Side-chain requirements of a minibinder against a reductase C-terminal domain-containing protein

The target was a reductase C-terminal domain-containing protein from Parvibaculum sp., possibly represented by a single domain, with this sequence: MPWFWSDQYDLKLQIVGLSAGYDEVVVRGDPENERSFAVFYLKDGVMIASDAVNRAPEHMMSRRLIAAKAKIPAAKLADESINMKDMAE

Its site consisted of largely hydrophobic strands bordered by loops rich in polar and aromatic residues. An 88-residue minibinder met this surface with helices 3 and 4, and began with this sequence: MSEYEKLAEEFKKRAEKAKTLDEIVDLMISILRKQPDPERMRIVFHYLFGAFLDALKSKPDVSEDDIDFDFKKVMKAYIKLQREFAKQ

Computed backbone of the complex, before any changes:
Amino acid sequence: MPWFWSDQYDLKLQIVGLSAGYDEVVVRGDPENERSFAVFYLKDGVMIASDAVNRAPEHMMSRRLIAAKAKIPAAKLADESINMKDMAE
Amino acid sequence: MSEYEKLAEEFKKRAEKAKTLDEIVDLMISILRKQPDPERMRIVFHYLFGAFLDALKSKPDVSEDDIDFDFKKVMKAYIKLQREFAKQ
């Protein structure tokens, strides 16, 4: 039996990486007021994991940044005025 | 069956018996709080995420706003716990 909720209420969690050893948590978006946001886990400024809730661009870019061992300032990751496609520059 | 799969099955059984949405939220948060380190907490959150949402949706007369409200409670608690670990 199809559920009415799945047609209109969408929460998709996409995770990548392992967070062991992280020293900083960065939030992009506002999880207290939105159902769309990302959580990033950094170690010494290097992204090592991410959790994306209804944020496919953040998930896809996080896969690249983690593989590259990219160092990204926490403030840049949190700044929604900066497009995720520009984080890999 | 891994320990995470066993925990998810235990969660499903207990959530099915819950009478209120608040009981489901409290169960989820209590399980997360009991994890011994932040990586295990994150893995547990991942394994339980779908079951948690399904449990909320399964209760009678549940609106989208109710699910949204209760999901945000869990997310607020999860992020707070992860930040507390980061400070240690």
């Amino acid at each position: 039996m199809p559920w009415f909720w799945s047609d209109q209420y969408d929460l998709k969690l996409q995770i990548v990486g392992l967070s062991a050893g992280y020293d900083e948590v960065v939030v992009r978006g506002d999880p207290e007021n939105e159902r769309s946001f990302a959580v990033f886990y950094l170690k010494d400024g290097v992204m090592i994991a991410s959790d994306a809730v209804n944020r496919a661009p953040e998930h896809m870019m996080s896969r690249r940044l983690i593989a590259a061992k990219a160092k990204i300032p926490a403030a840049k990751l949190a700044d929604e005025s900066i497009n995720m496609k520009d984080m890999a520059e | 069956m891994s320990e995470y799969e066993k925990l998810a099955e235990e969660f499903k059984k207990r959530a099915e018996k819950a009478k209120t949405l608040d009981e489901i939220v409290d169960l989820m948060i209590s399980i997360l709080r009991k994890q011994p380190d932040p990586e295990r907490m994150r893995i547990v959150f991942h394994y339980l995420f779908g079951a948690f949402l399904d449990a909320l949706k399964s209760k009678p007369d549940v609106s989208e706003d109710d699910i949204d409200f209760d999901f945000k409670k869990v997310m607020k608690a999860y992020i707070k716990l992860q930040r507390e670990f980061a400070k240690q």

All structures, and all verdicts on whether an edit strengthened, weakened or maintained binding, came from computation rather than measurement. Each trial edited the parent, the best binder design up to that point, and was compared with it.

Trial 1, R42H, replaced a helix 3 arginine that hydrogen-bonded to the backbone of target V16, G17 and S50 and formed a salt bridge with target D51. The edit was computed to be unfavorable. Histidine bonded to target S19 and D51 but lost the backbone bonds and salt bridge, probably being too short and mostly uncharged.

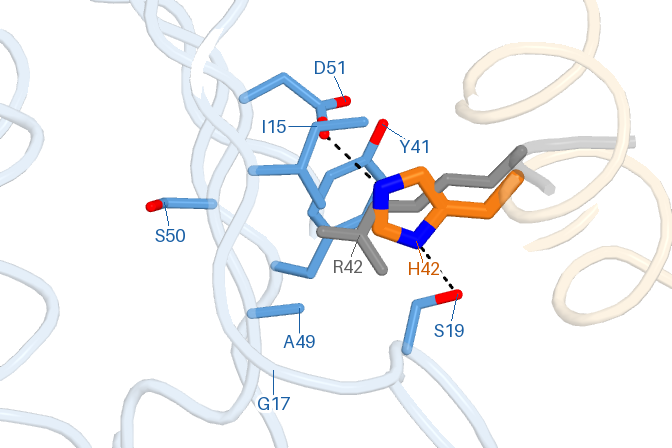
R42H near target G17, S19 and D51, with the old side chain gray, the new one orange and target residues blue. These views use one predicted model apiece and draw its polar contacts as dashes; the text goes by what most predictions agree on, which may be fewer bonds.

Trial 2 paired R42K with F85I, which replaced a helix 4 phenylalanine that grazed target Y22. The pair came out behind in the prediction. Neither new residue could be placed reliably, leaving the cause unresolved.

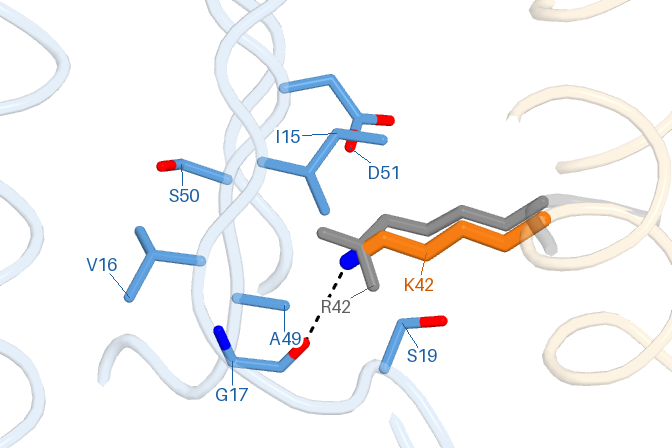
R42K beside target V16, G17, S50 and D51.

Trial 3, K72N, changed a helix 4 lysine lying against target loop residues E32 and N33. The modelled interface improved greatly, and the edit was carried forward. Asparagine kept those contacts and added hydrogen bonds to the backbone of target P31 and E34. Its short amide apparently suited the loop's exposed backbone better than a flexible positive charge, despite the nearby glutamates.

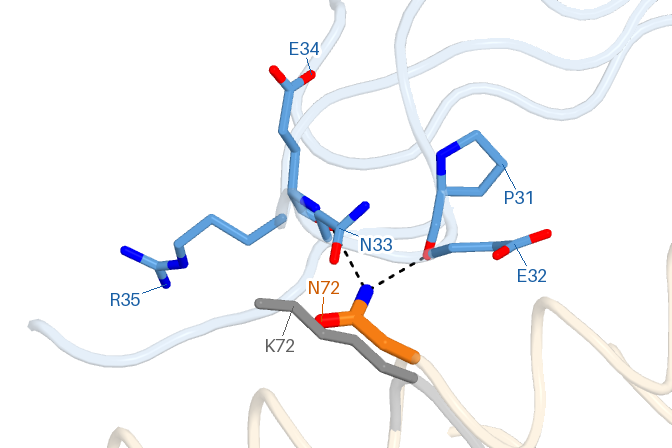
K72N at the target loop from P31 to R35.

In trial 4, R42Y put tyrosine in place of the arginine paired with target D51. The design was far inferior by the score. Tyrosine had no dependable position; its ring probably could not reproduce arginine's spread of hydrogen bonds.

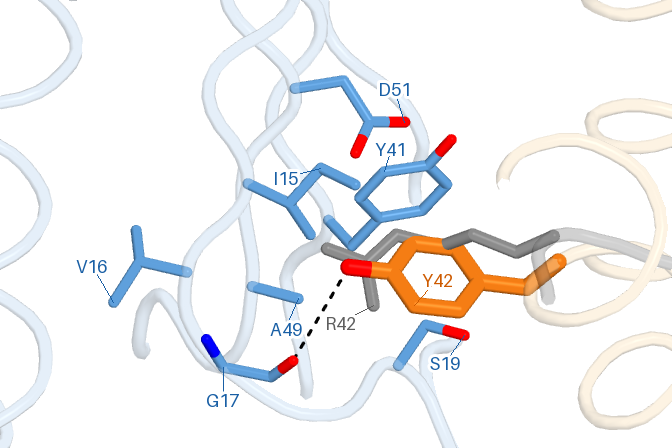
R42Y among target I15, G17, Y41 and D51.

Trial 5, L53F, enlarged a helix 3 leucine touching target L11. It fell far behind in the prediction. Phenylalanine still touched L11, so the contacts did not explain the loss.

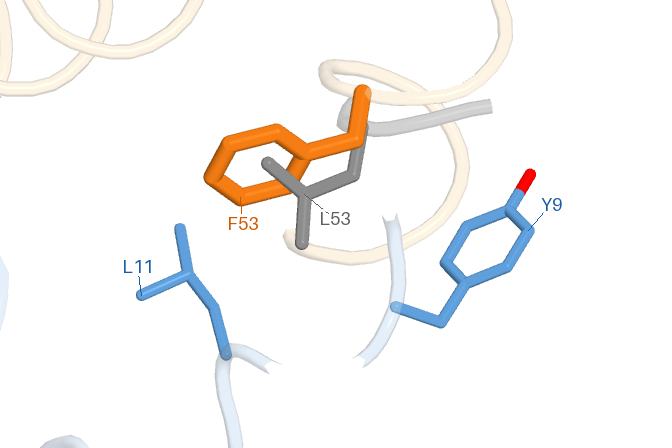
L53F with target Y9 and L11.

Trial 6, N72H, exchanged the asparagine bonded to the backbone of target P31 and E34. The prediction was essentially unchanged, and asparagine stayed. Histidine bonded to the backbone of target E32 and E34, suggesting that either polar side chain could secure this loop.

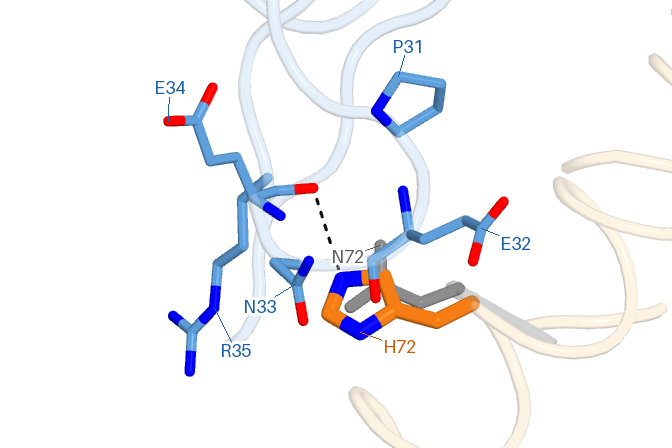
N72H beside target P31, E32, N33 and E34.

Trial 7 combined H46Y, at a helix 3 contact with target I15, and I79M, at a helix 4 contact with target V27, P31 and V39. The modelled interface deteriorated sharply. Tyrosine reached further target residues and bonded to D51, but methionine retained only V39, and binder F49 and L53 lost hydrophobic contacts. Disturbed packing may have outweighed the gains, though neither edit was isolated.

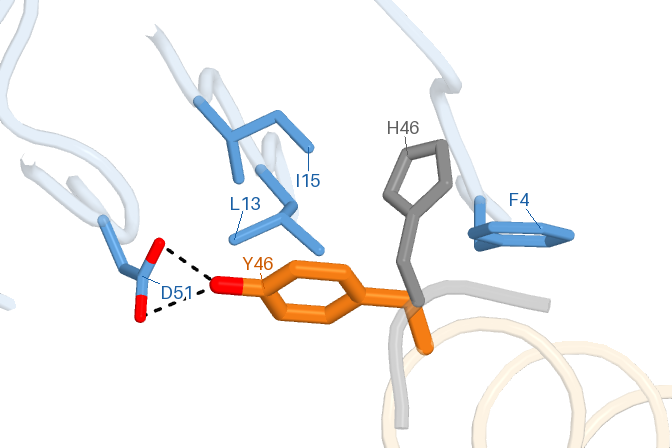
H46Y among target F4, L13, I15 and D51.

Trial 8, R42F, substituted phenylalanine for the arginine bonded to the target backbone and D51. It was computed to be highly unfavorable. The ring's placement was uncertain, and its lack of charge and hydrogen-bond donors was a likely handicap.

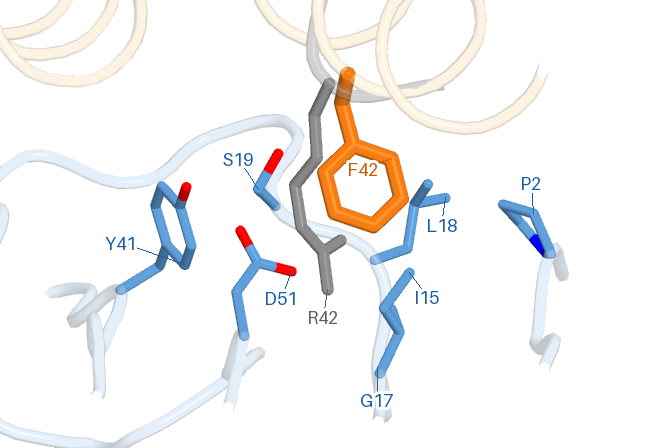
R42F near target I15, G17, Y41 and D51.

Trial 9 joined R42K to F49L, at a helix 3 phenylalanine resting on target L11 and L13. By the score, the result was much inferior. Neither side chain was confidently located, so the damage could not be apportioned.

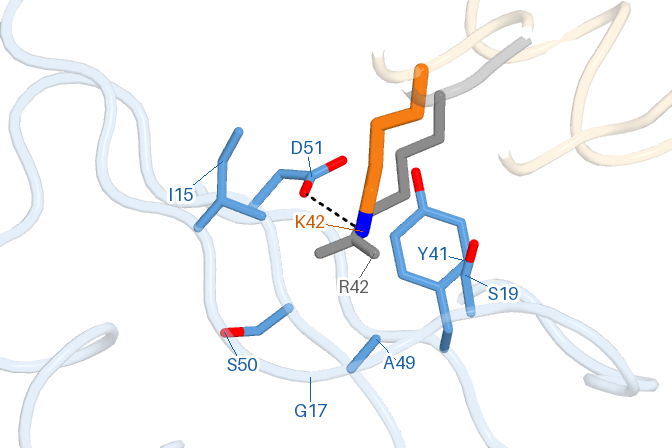
R42K with target G17, Y41, S50 and D51.

Trial 10 made L53F and I79P, altering contacts with target L11 and with target V27, P31 and V39, respectively. The design came out far behind in the prediction. Both placements were uncertain. L53F had already been costly alone, and proline may additionally have distorted helix 4.

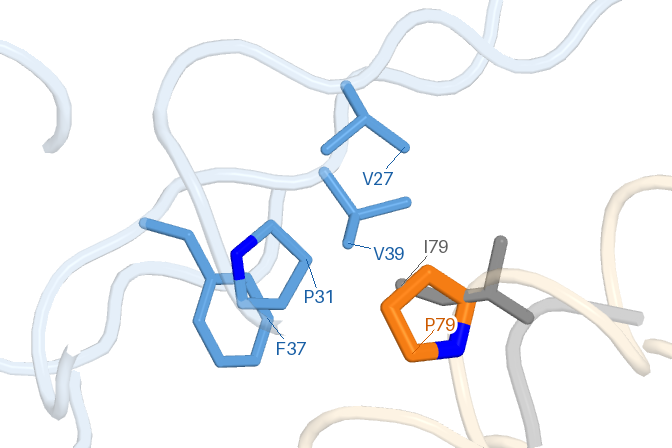
I79P facing target V27, P31, F37 and V39.

Trial 11, F71M, replaced a helix 4 ring nestled among target L11, F37 and V53. The modelled interface deteriorated. Methionine kept L11 and F37 but traded V53 for target R35, and probably filled this hydrophobic patch less well.

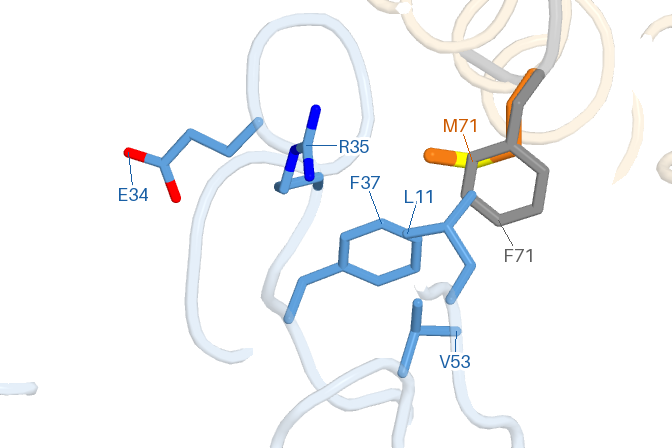
F71M among target L11, R35, F37 and V53.

In trial 12, Y78M changed a helix 4 tyrosine hydrogen-bonded to target Y41 and D51. The edit was computed to be unfavorable. Methionine made no lasting target contact, presumably for want of tyrosine's reach and hydroxyl group.

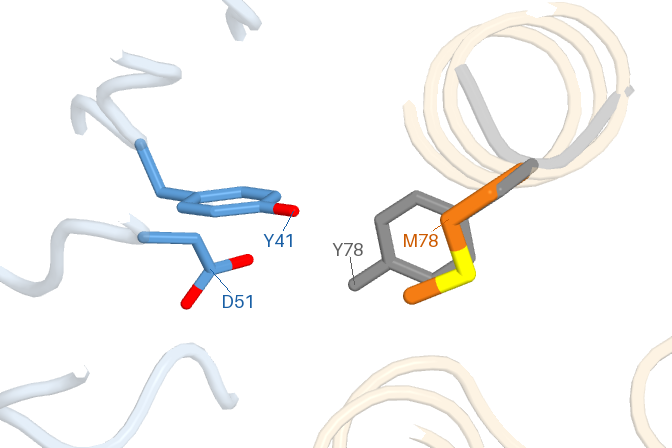
Y78M opposite target Y41 and D51.

Trial 13, N72M, revisited the asparagine bonded to target P31 and E34. It proved inferior by the score. Methionine lay along target E32, N33 and E34 without bonding to their backbone, supporting the inference that hydrogen bonding mattered more here than contact alone.

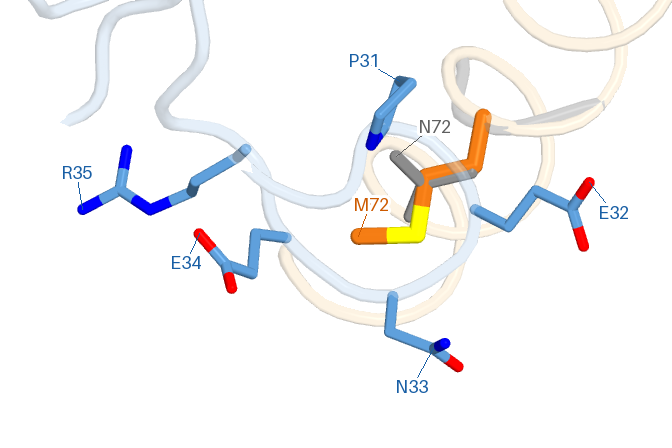
N72M along the target loop from P31 to R35.

Trial 14, P38H, replaced a helix 3 proline set against target Y22. The prediction put it far behind the parent. Histidine kept that contact, touched target A20 and bonded to target S19. These gains did not explain the result; proline's rigidity may have helped shape the helix's beginning.

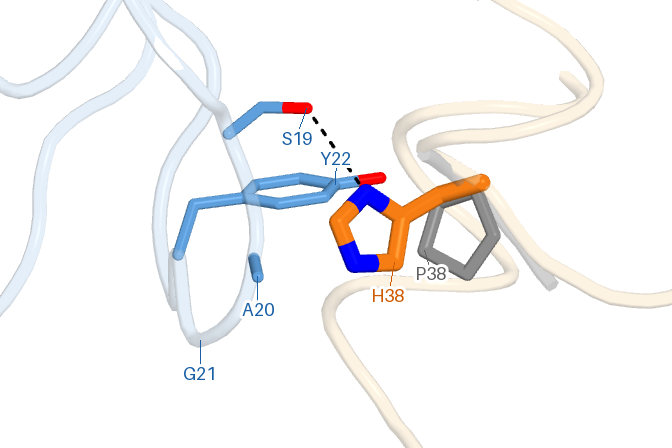
P38H near target S19, A20 and Y22.

Trial 15 combined R42E, reversing the charge facing target D51, with D68W, replacing a helix 4 aspartate that bonded to target Y9 and paired with target R35. Together they were computed to be unfavorable. Glutamate bonded to target S19 but sat near the like-charged D51, while tryptophan touched target L11, R35 and V53. Repulsion or lost polar bonds at either position could have been responsible.

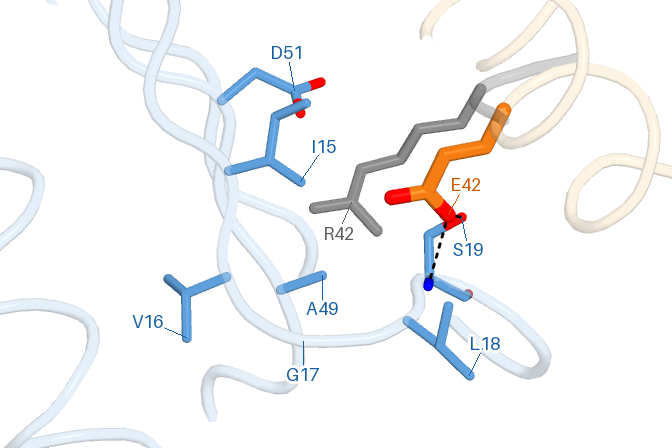
R42E beside target G17, S19 and D51.

Trial 16, F49H, altered the ring spanning target L11 and L13. The modelled interface deteriorated severely. Histidine retained only L13, suggesting that a smaller, polar ring was a poor partner for these leucines.

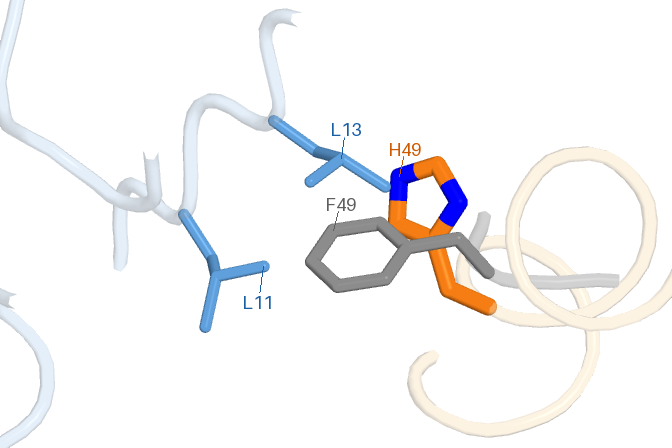
F49H with target L11 and L13.

Trial 17 introduced K57M in helix 3 and M75P in helix 4, where the parent touched target Y9 and F37, respectively. The pair was far inferior by the score. Both contacts persisted, but binder E64, I67 and D68 lost interactions with target Y9. Proline may have bent helix 4, although its effect was not isolated.

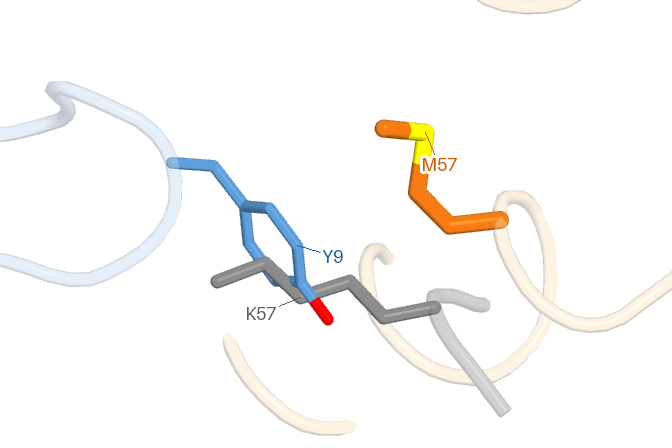
K57M next to target Y9.

Trial 18 combined H46S, at the contact with target I15, and Q82R, at a helix 4 glutamine that bonded to target Y22 and touched target Y41. The design came out ahead in the prediction, and both edits were kept. Serine only brushed target L13 and I15, whereas arginine bonded to target S19 and Y41 and lay against both tyrosines, retaining a backbone hydrogen bond with Y22. Binder Y78 lost its bond to Y41. Arginine's reach, serine's smaller size or both may have helped.

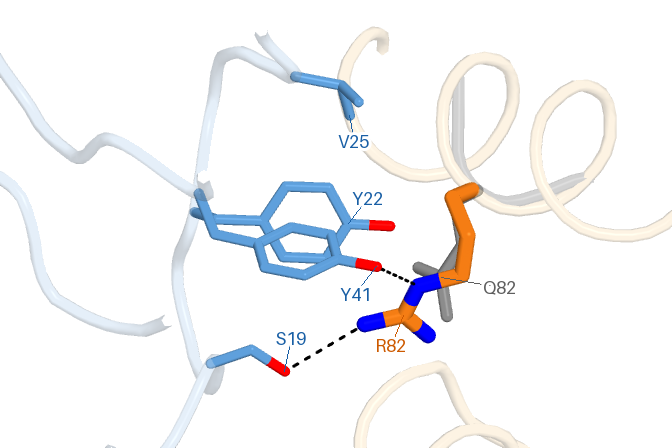
Q82R among target S19, Y22, V25 and Y41.

Trial 19 made R83L and A86G in helix 4, where arginine touched target V25 and alanine touched target Y22 and D23. The combination was computed to be unfavorable. Leucine kept V25, but glycine scarcely reached its neighbors, and binder I79 lost target V27. A loosened helix end was plausible, though either edit could have contributed.

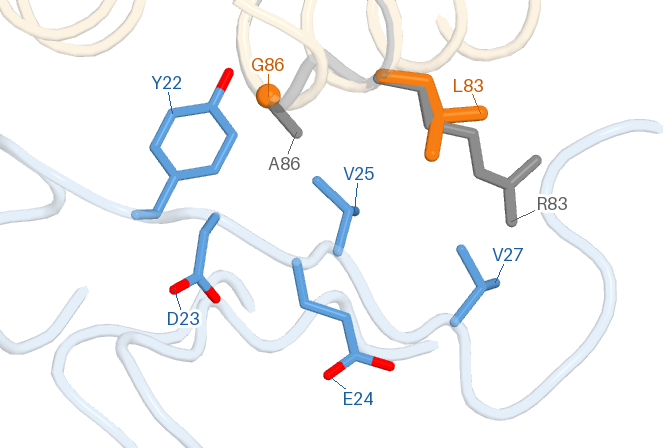
R83L and A86G near target Y22, D23, V25 and V27.

The best design overall, from trial 18, carried H46S, K72N and Q82R. It came out far ahead of the start in the prediction, with a confidently modelled interface, and had this sequence: MSEYEKLAEEFKKRAEKAKTLDEIVDLMISILRKQPDPERMRIVFSYLFGAFLDALKSKPDVSEDDIDFDFNKVMKAYIKLRREFAKQ

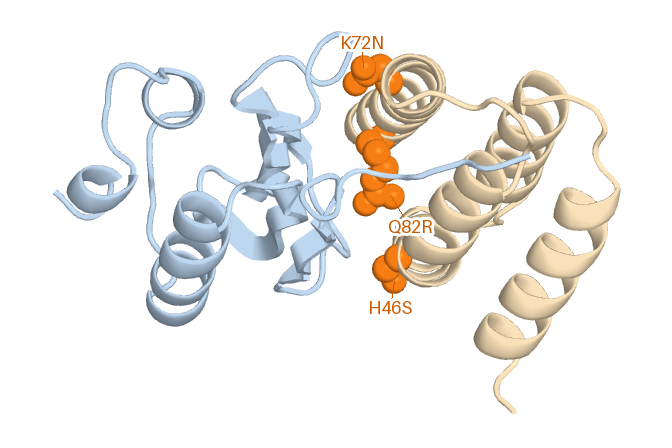
The whole final complex, with the target pale blue, the binder pale orange and side chains differing from the start as orange spheres.

Taken together, the predictions favored polar anchors around a closely fitted hydrophobic center. Binder position 42 called for arginine, able to engage both the target backbone and D51; every design replacing it fell behind, including those with lysine. Position 72 called for a side chain bonding to the backbone of the target's P31 to E34 loop, with asparagine and histidine serving about equally. Tyrosine was preferred to methionine at 78, and arginine at 82 was favored together with serine at 46.

For the hydrophobic contacts, the predictions favored binder F49, L53 and F71 over target L11, L13, F37 and V53, and binder P38 against target Y22. Binder M75 and I79 were also retained, though tested only in paired edits. The changes to avoid were aromatic rings at 42, a polar ring at 38 or 49, phenylalanine at 53, methionine at 71 or 72 and, less certainly, proline or glycine within helix 4.